# Editing a nanobody against NATD1

The binder covers a patch of Drosophilinae protein NATD1 where helices meet a loop and a strand. Leucine and aromatic side chains offer greasy surface, bordered by acidic groups and exposed backbone.

Target sequence: MNYALGLGEERSYGTHIVIRHTRDRFYTDINEIRAELQYTIRDGVMTIRSTNVPKELGGHGIGKLLAKAALDYALLNGQFIVIKCRFVQYYIDKYEPQYAEYILK

Starting nanobody: QVQLQESGGGLVQSGGSLRLSCAASRNFSFGVTAGWYRQAPGNQRELVASIMRNGNTKYVDSVKGRFTISRDIAENTVYLQMNSLNPEDTAVYYCKGTTFRGGDLVAYWGKGTQVTVSS

A model of the two together, with the target as the first chain:
């Protein structure tokens, strides 16, 4: 498993899902259907704003992969995190509580 | 095997200063964060200060302006400068380092160093 850094870089997770990343989102395209997580970065803080996994892509853990990719990217770049996305907060609370200490209110 | 070793604790009078050091073994670098936590008897361990790999810092409110976290990348060491100490700062201070290992965020802890602030 490798950590993606910088714009345009991608990471392979789990089976064959490839997470790509731009200045304002992490995403994966499967059969021309996009799942994505949108964020902004300001003053060393990443704000995770939304996660959208269309129902056609549901049941494959894609939301969890998007969340982990965004959280790991923030930490690798020394950014604290603001969460405005209920799914990502749920993900941390249930699966990855060690990220909680990096979350700002 | 990762080891974190704290030093610099001890007994100091109120108003005094101490500098804590945390040296990491050669098989570890502070890949995500390094931080200091403290635990007074009967209490849970609490964050005191943390420093991210890019230098960003975070402090608990009770130590802001009095404590400074810093690091020396070349010496693989993290410091906590503690000024204007008061008896409420009495605790065991633990160094914590976090990094990614096999894609997972993993934390390592030192054994702790006692800080006792007398009135």
């Amino acid at each position: 498993m490798n950590y993606a850094l910088g714009l345009g870089e991608e990471r392979s997770y789990g089976t064959h899902i490839v997470i790509r990343h731009t200045r304002d989102r992490f995403y994966t395209d499967i059969n021309e259907i996009r799942a994505e997580l949108q964020y902004t970065i300001r003053d060393g803080v990443m704000t995770i704003r939304s996660t959208n996994v269309p129902k056609e892509l549901g049941g494959h853990g894609i939301g969890k992969l998007l969340a982990k990719a965004a959280l790991d990217y923030a930490l690798l770049n020394g950014q604290f995190i603001v969460i405005k996305c209920r799914f990502v907060q749920y993900y941390i609370d249930k699966y990855e509580p060690q990220y909680a200490e990096y979350i700002l209110k | 095997q990762v080891q974190l070793q704290e030093s610099g604790g001890g007994l100091v009078q109120s108003g005094g200063s101490l500098r804590l050091s945390c040296a990491a073994s050669r098989n570890f670098s502070f890949g995500v964060t390094a931080g200091w936590y403290r635990q007074a008897p009967g209490n849970q361990r609490e964050l005191v200060a943390s420093i991210m790999r890019n230098g960003n810092t975070k402090y608990v409110d009770s130590v802001k302006g009095r404590f400074t976290i810093s690091r020396d990348i070349a010496e693989n060491t993290v410091y906590l400068q503690m000024n204007s100490l008061n008896p409420e700062d009495t605790a065991v201070y633990y160094c914590k380092g976090t990094t990614f290992r096999g894609g997972d965020l993993v934390a390592y802890w030192g054994k702790g160093t006692q800080v006792t602030v007398s009135s």

All structures and binding effects here are computed, and only experiments could confirm them. Numbering is sequential along each chain, not an antibody scheme. Edits are always in the binder, and each mutant is built from and compared with the best design so far.

## T57Y + G103H

Binder T57, in CDR2, grazes target F80, while the backbone of G103, in CDR3, hydrogen-bonds to target Y3 and K68. Checked in silico, this looks like a large downgrade. The mutant cannot be placed reliably. Histidine may crowd a close backbone approach, though either edit could be responsible.

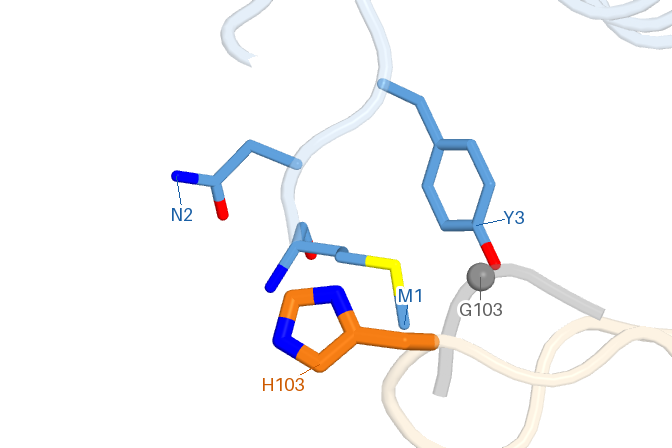
G103H laid onto the earlier pose near target M1, N2 and Y3, with the old side chain gray, the new one orange and target residues blue. The close-ups each come from a single predicted structure, whose polar contacts are dashed; the discussion ignores those that don't recur across predictions.

## T33S + G103H

Binder T33, in CDR1, rests against and hydrogen-bonds to target Y102, while G103 contacts target Y3 and K68. Predicted binding after these edits is far weaker. Again no dependable pose emerges, casting suspicion on the shared histidine.

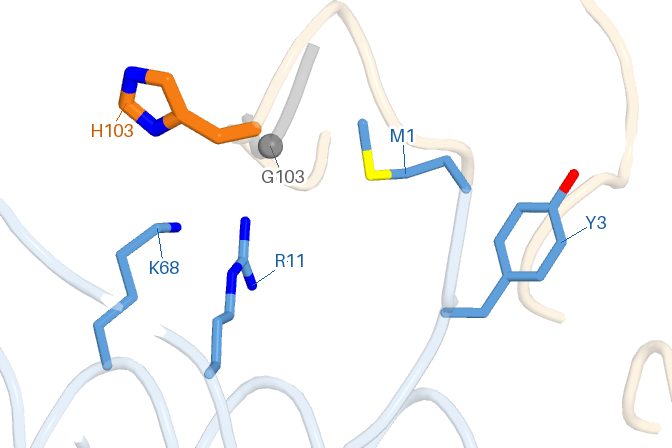
G103H near target Y3, R11 and K68.

## T98S + G103H

Binder T98, in CDR3, also hydrogen-bonds to target Y102, and G103 again becomes histidine. This sequence is predicted to bind much more loosely. Its placement is uncertain. Serine retains a hydroxyl, so the likelier problem is losing glycine's small size and flexibility.

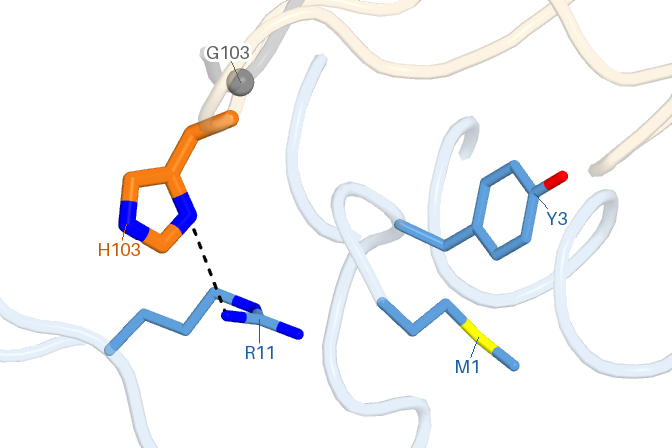
G103H near target M1, Y3 and R11.

## M52V + F100R

Binder M52, in CDR2, touches target L75, G78, Q79, F80 and Y102. F100, in CDR3, lies against target Y3, D72 and L76. Computationally, the pair looks like a major step back, with no convincing pose. Valine shortens a central hydrophobic side chain and arginine brings charge beside a leucine; either could hurt.

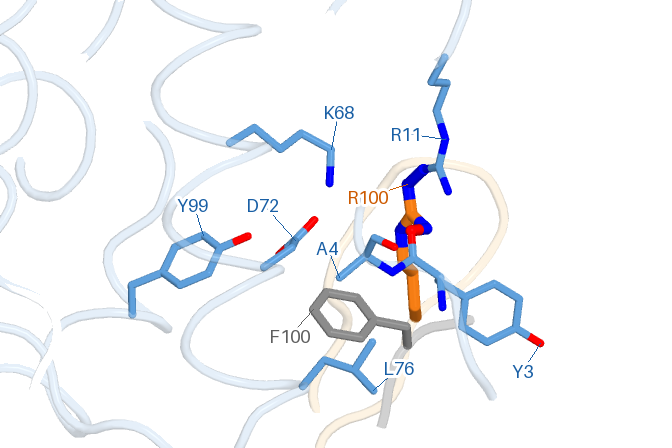
F100R near target Y3, K68, D72 and L76.

## K58R + T98A

Binder K58, in CDR2, leans on target F80 and hydrogen-bonds to the backbone of target E101. T98 bonds to target Y102. Modelled binding is far weaker, and the pose is unresolved. Alanine removes the bonding hydroxyl, while arginine's broader tip may fit poorly despite keeping the charge.

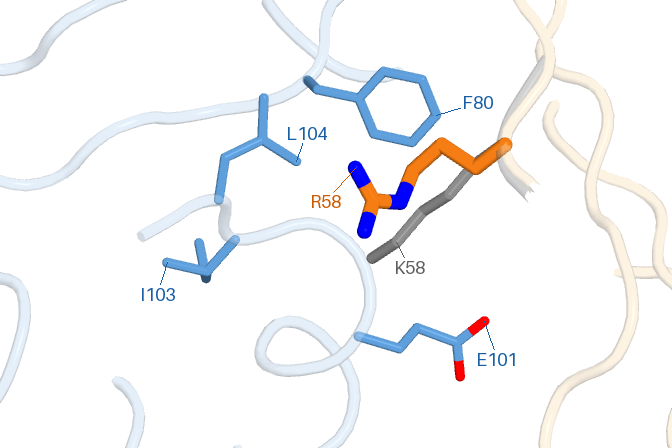
K58R laid onto the earlier pose near target F80, E101 and I103.

## K58V + G103Q

Binder K58 contacts target F80 and E101, and G103 bonds to target Y3 and K68. The mutant is expected to bind much more loosely, with no trustworthy placement. Valine lacks lysine's reach and amine, and glutamine may crowd position 103 as histidine seems to.

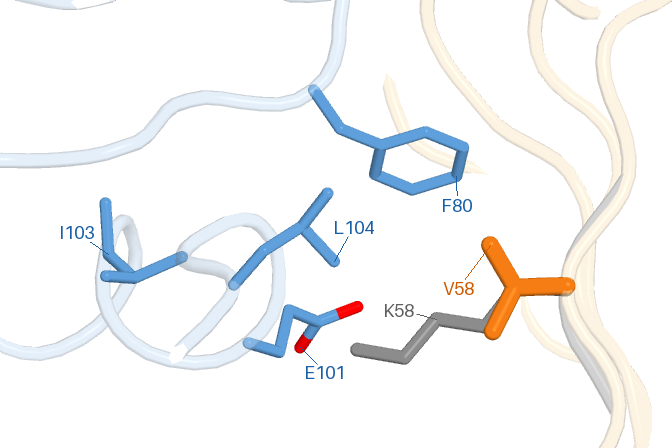
K58V laid onto the earlier pose near target F80, E101 and L104.

## T33S + G102T

Binder T33 bonds to target Y102, while binder G102, in CDR3, only brushes target M1 and Y3. In silico, this looks like an upgrade, and both edits are carried forward. S33 preserves the hydrogen bond and packing, and T102 makes no lasting contact, so the contacts leave the gain unexplained. T33S's earlier setback now points more firmly to G103H.

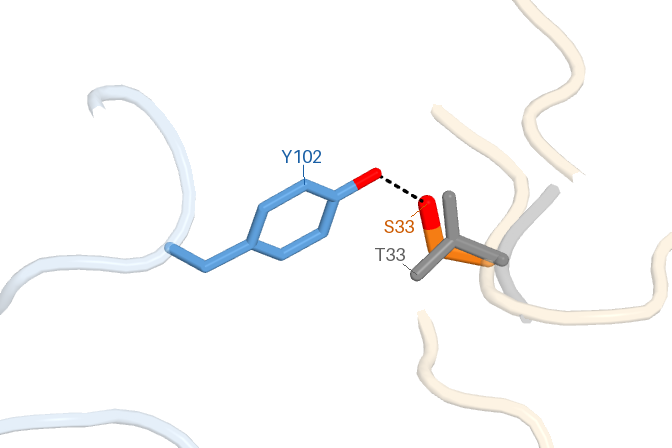
T33S beside target Y102.

## T57Y + T98S

Binder T57 skims target F80, and T98 bonds to target Y102. Predicted binding is stronger, so both edits stay. Y57 still only skims F80, and S98 keeps the bond. Binder L105 gains contact with target Y102, while R53 loses its bond to the backbone of target L76. A smaller residue at 98 may let CDR3 settle differently. Both edits previously fared badly alongside G103H, further implicating that histidine.

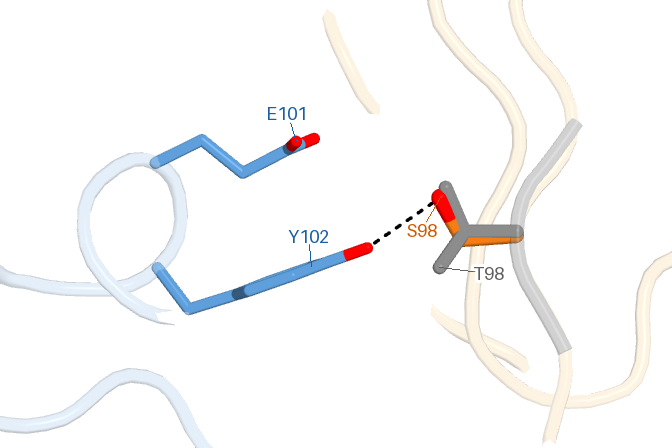
T98S near target E101 and Y102.

## N54G + T102G

Binder N54, in CDR2, now bonds to the backbone of target N77 and touches target G78; T102 has no steady partner. The sequence is predicted to bind about as tightly, and is not adopted. Neither glycine holds a contact, but binder R53 regains its bond to target L76, perhaps offsetting the loss.

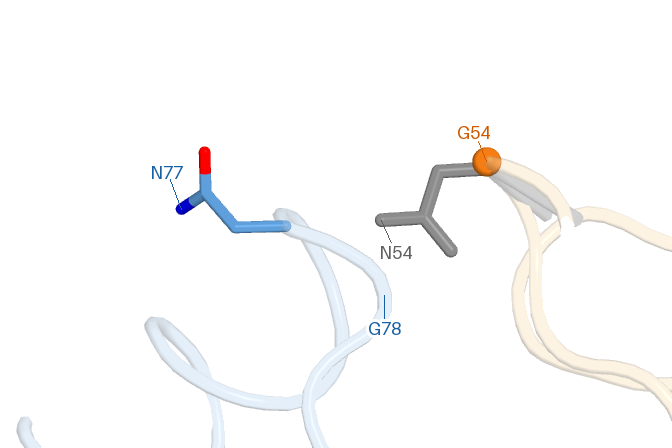
N54G near target N77 and G78.

## R53N + F100I

Binder R53, in CDR2, rests on target L76, and F100 covers target D72, L75 and L76. Checked computationally, this looks like a wash, so nothing changes. N53 bonds to the backbone of target L75, L76 and G78, while I100 keeps D72 and L76 but loses L75. New hydrogen bonds may be balancing reduced hydrophobic coverage.

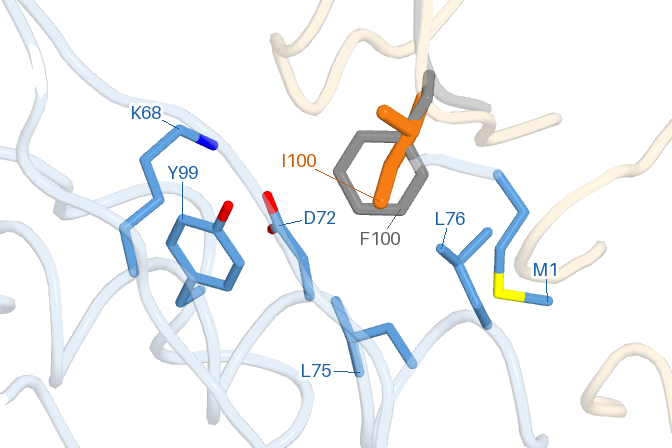
F100I near target D72, L75 and L76.

## R101V + T102S

Binder R101 and T102, both in CDR3, have no persistent target contacts. Modelled binding is about the same, and the edits are set aside. Neither replacement engages the target, which probably explains the tolerance.

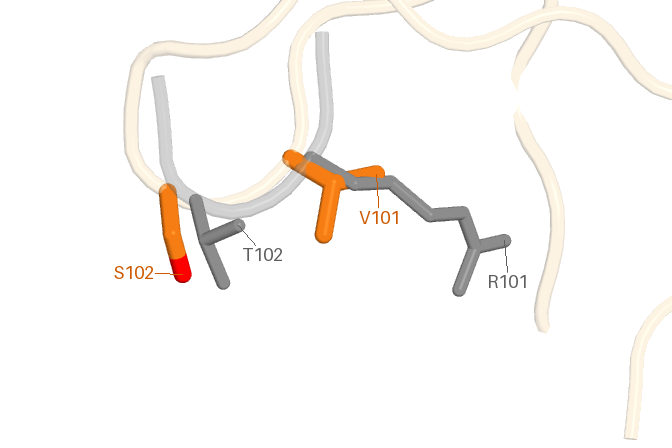
R101V and T102S, with no target residue close enough to draw.

## N56Y + K58T

Binder N56, in CDR2, bonds to the backbone of target G78, while K58 contacts target F80 and E101. This sequence is predicted to bind far more loosely. It has no reliable pose. Bulky tyrosine and short threonine may both be unable to reproduce the backbone bonds.

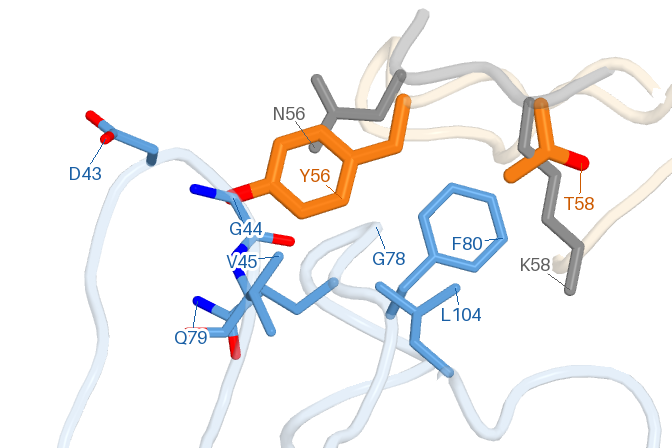
N56Y and K58T laid onto the earlier pose near target G78, Q79 and F80.

## K58I + L105M

Binder K58 contacts target F80 and E101. L105, in CDR3, nestles among target L75, Q98, Y99 and Y102. In silico, the pair looks like a large downgrade. M105 keeps those neighbors, and I58 touches target F80 and L104 but cannot bond to the E101 backbone. That loss is a plausible cause, though methionine's flexibility could contribute.

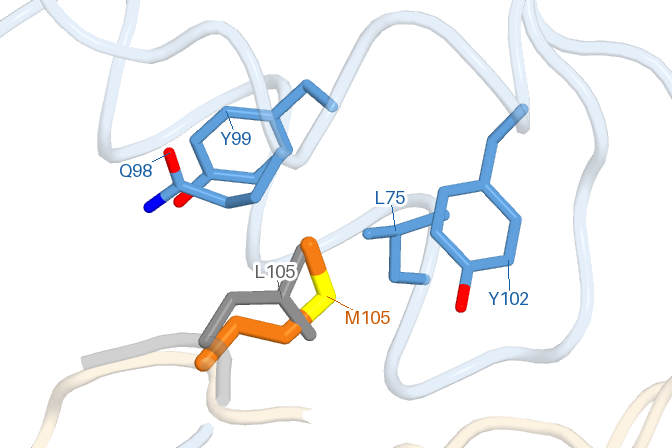
L105M among target L75, Q98, Y99 and Y102.

## A34G + R53E

Binder A34, in CDR1, has no steady contact, and R53 rests on target L76. Predicted binding is stronger, and both edits join the best design so far. Neither new residue holds a contact. Instead, binder Y37 and L47 gain packing against target E101 and S50 bonds to it, while L105 loses target Y102. The benefit may come from a shifted fit around E101, through either edit.

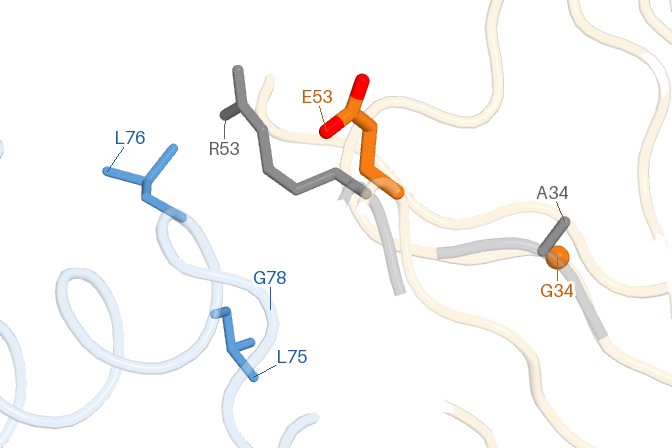
A34G and R53E, with target L75, L76 and G78.

## V32L + L105F

Binder V32, in CDR1, touches target L75 and Y102, and L105 meets target L75, Q98 and Y99. The mutant is expected to bind much more loosely. L32 shifts to target L76, F105 adds target Y102, and binder M52 loses target L75 and Q79. Extra bulk may disturb the central packing.

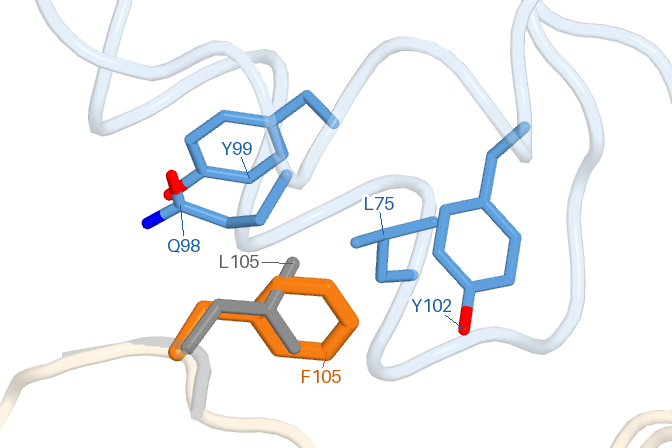
L105F among target L75, Q98, Y99 and Y102.

## V32F + N54H

Binder V32 touches target L75 and Y102, while N54 contacts target N77 and G78. Computationally, this looks like a steep downgrade. F32 keeps valine's partners, H54 loses the backbone bond, and binder M52 loses target Q79. Because N54G was tolerated earlier, crowding seems likelier than the missing bond alone.

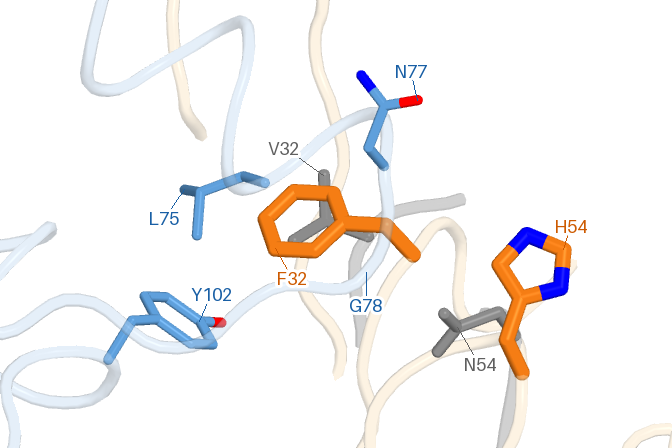
V32F and N54H near target L75, N77, G78 and Y102.

## S33N + N54G

Binder S33 bonds to target Y102, and N54 to the backbone of target N77. Modelled binding is far weaker. N33 retains its contacts and G54 has no steady partner. Despite some gains elsewhere, binder L47 and S50 lose target E101, and M52 loses target Q79. Asparagine may displace the fit, although N54G could cost more in this background.

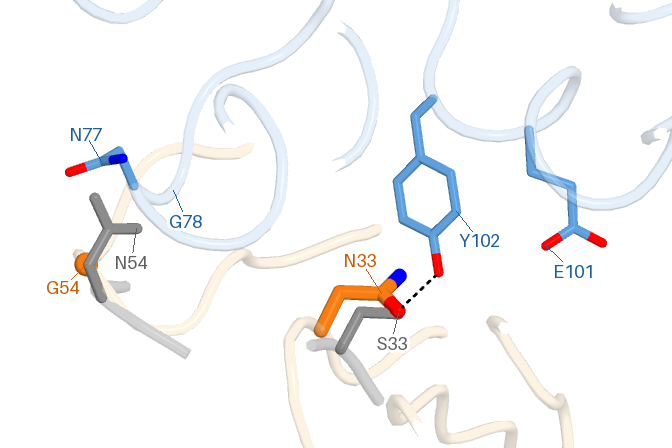
S33N and N54G near target N77, G78, E101 and Y102.

## S33D + Y57L

Binder S33 bonds to target Y102, and Y57 lightly contacts target F80. The sequence is predicted to bind far more loosely, without a credible pose. Aspartate puts negative charge near target E101, a likelier culprit than the peripheral leucine, though the two are not separated.

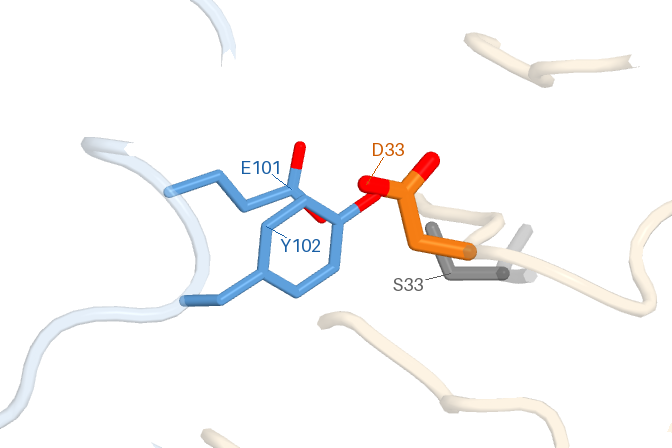
S33D laid onto the earlier pose near target E101 and Y102.

## What this target wants from a binder

The best design overall carries T33S + A34G + R53E + T57Y + T98S + G102T. It has a confidently modelled interface and is predicted to bind far better than the start.

Final nanobody: QVQLQESGGGLVQSGGSLRLSCAASRNFSFGVSGGWYRQAPGNQRELVASIMENGNYKYVDSVKGRFTISRDIAENTVYLQMNSLNPEDTAVYYCKGSTFRTGDLVAYWGKGTQVTVSS

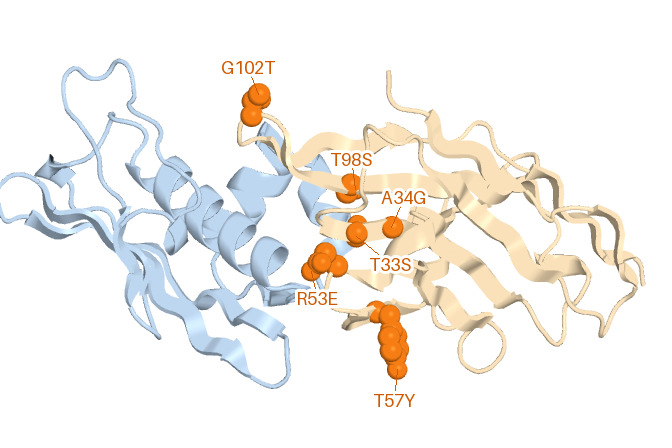
The final complex, with the target pale blue, the binder pale orange and side chains that differ from the start as orange spheres.

The predictions favor a hydrophobic center built from binder V32, M52, F100 and L105 around target L75. They favor small hydroxyl side chains at binder 33 and 98 for target Y102. Target E101 takes a salt bridge from binder K96, hydrogen bonds from Y37 and S50, and packing from L47.

At the rim, binder N54 and N56 bond to the backbone of target N77 and G78, respectively. K58 lies along target F80 and reaches the backbone of target E101 and I103, while binder G103 offers its backbone to target K68. Binder 53, 101 and 102 appear more forgiving.

Because edits came in pairs, individual blame remains an inference. Still, the predictions favor keeping glycine at binder 103 and lysine at 58, and avoiding extra bulk at 32 and 105, asparagine or aspartate at 33, and shortening M52 while putting charge at 100.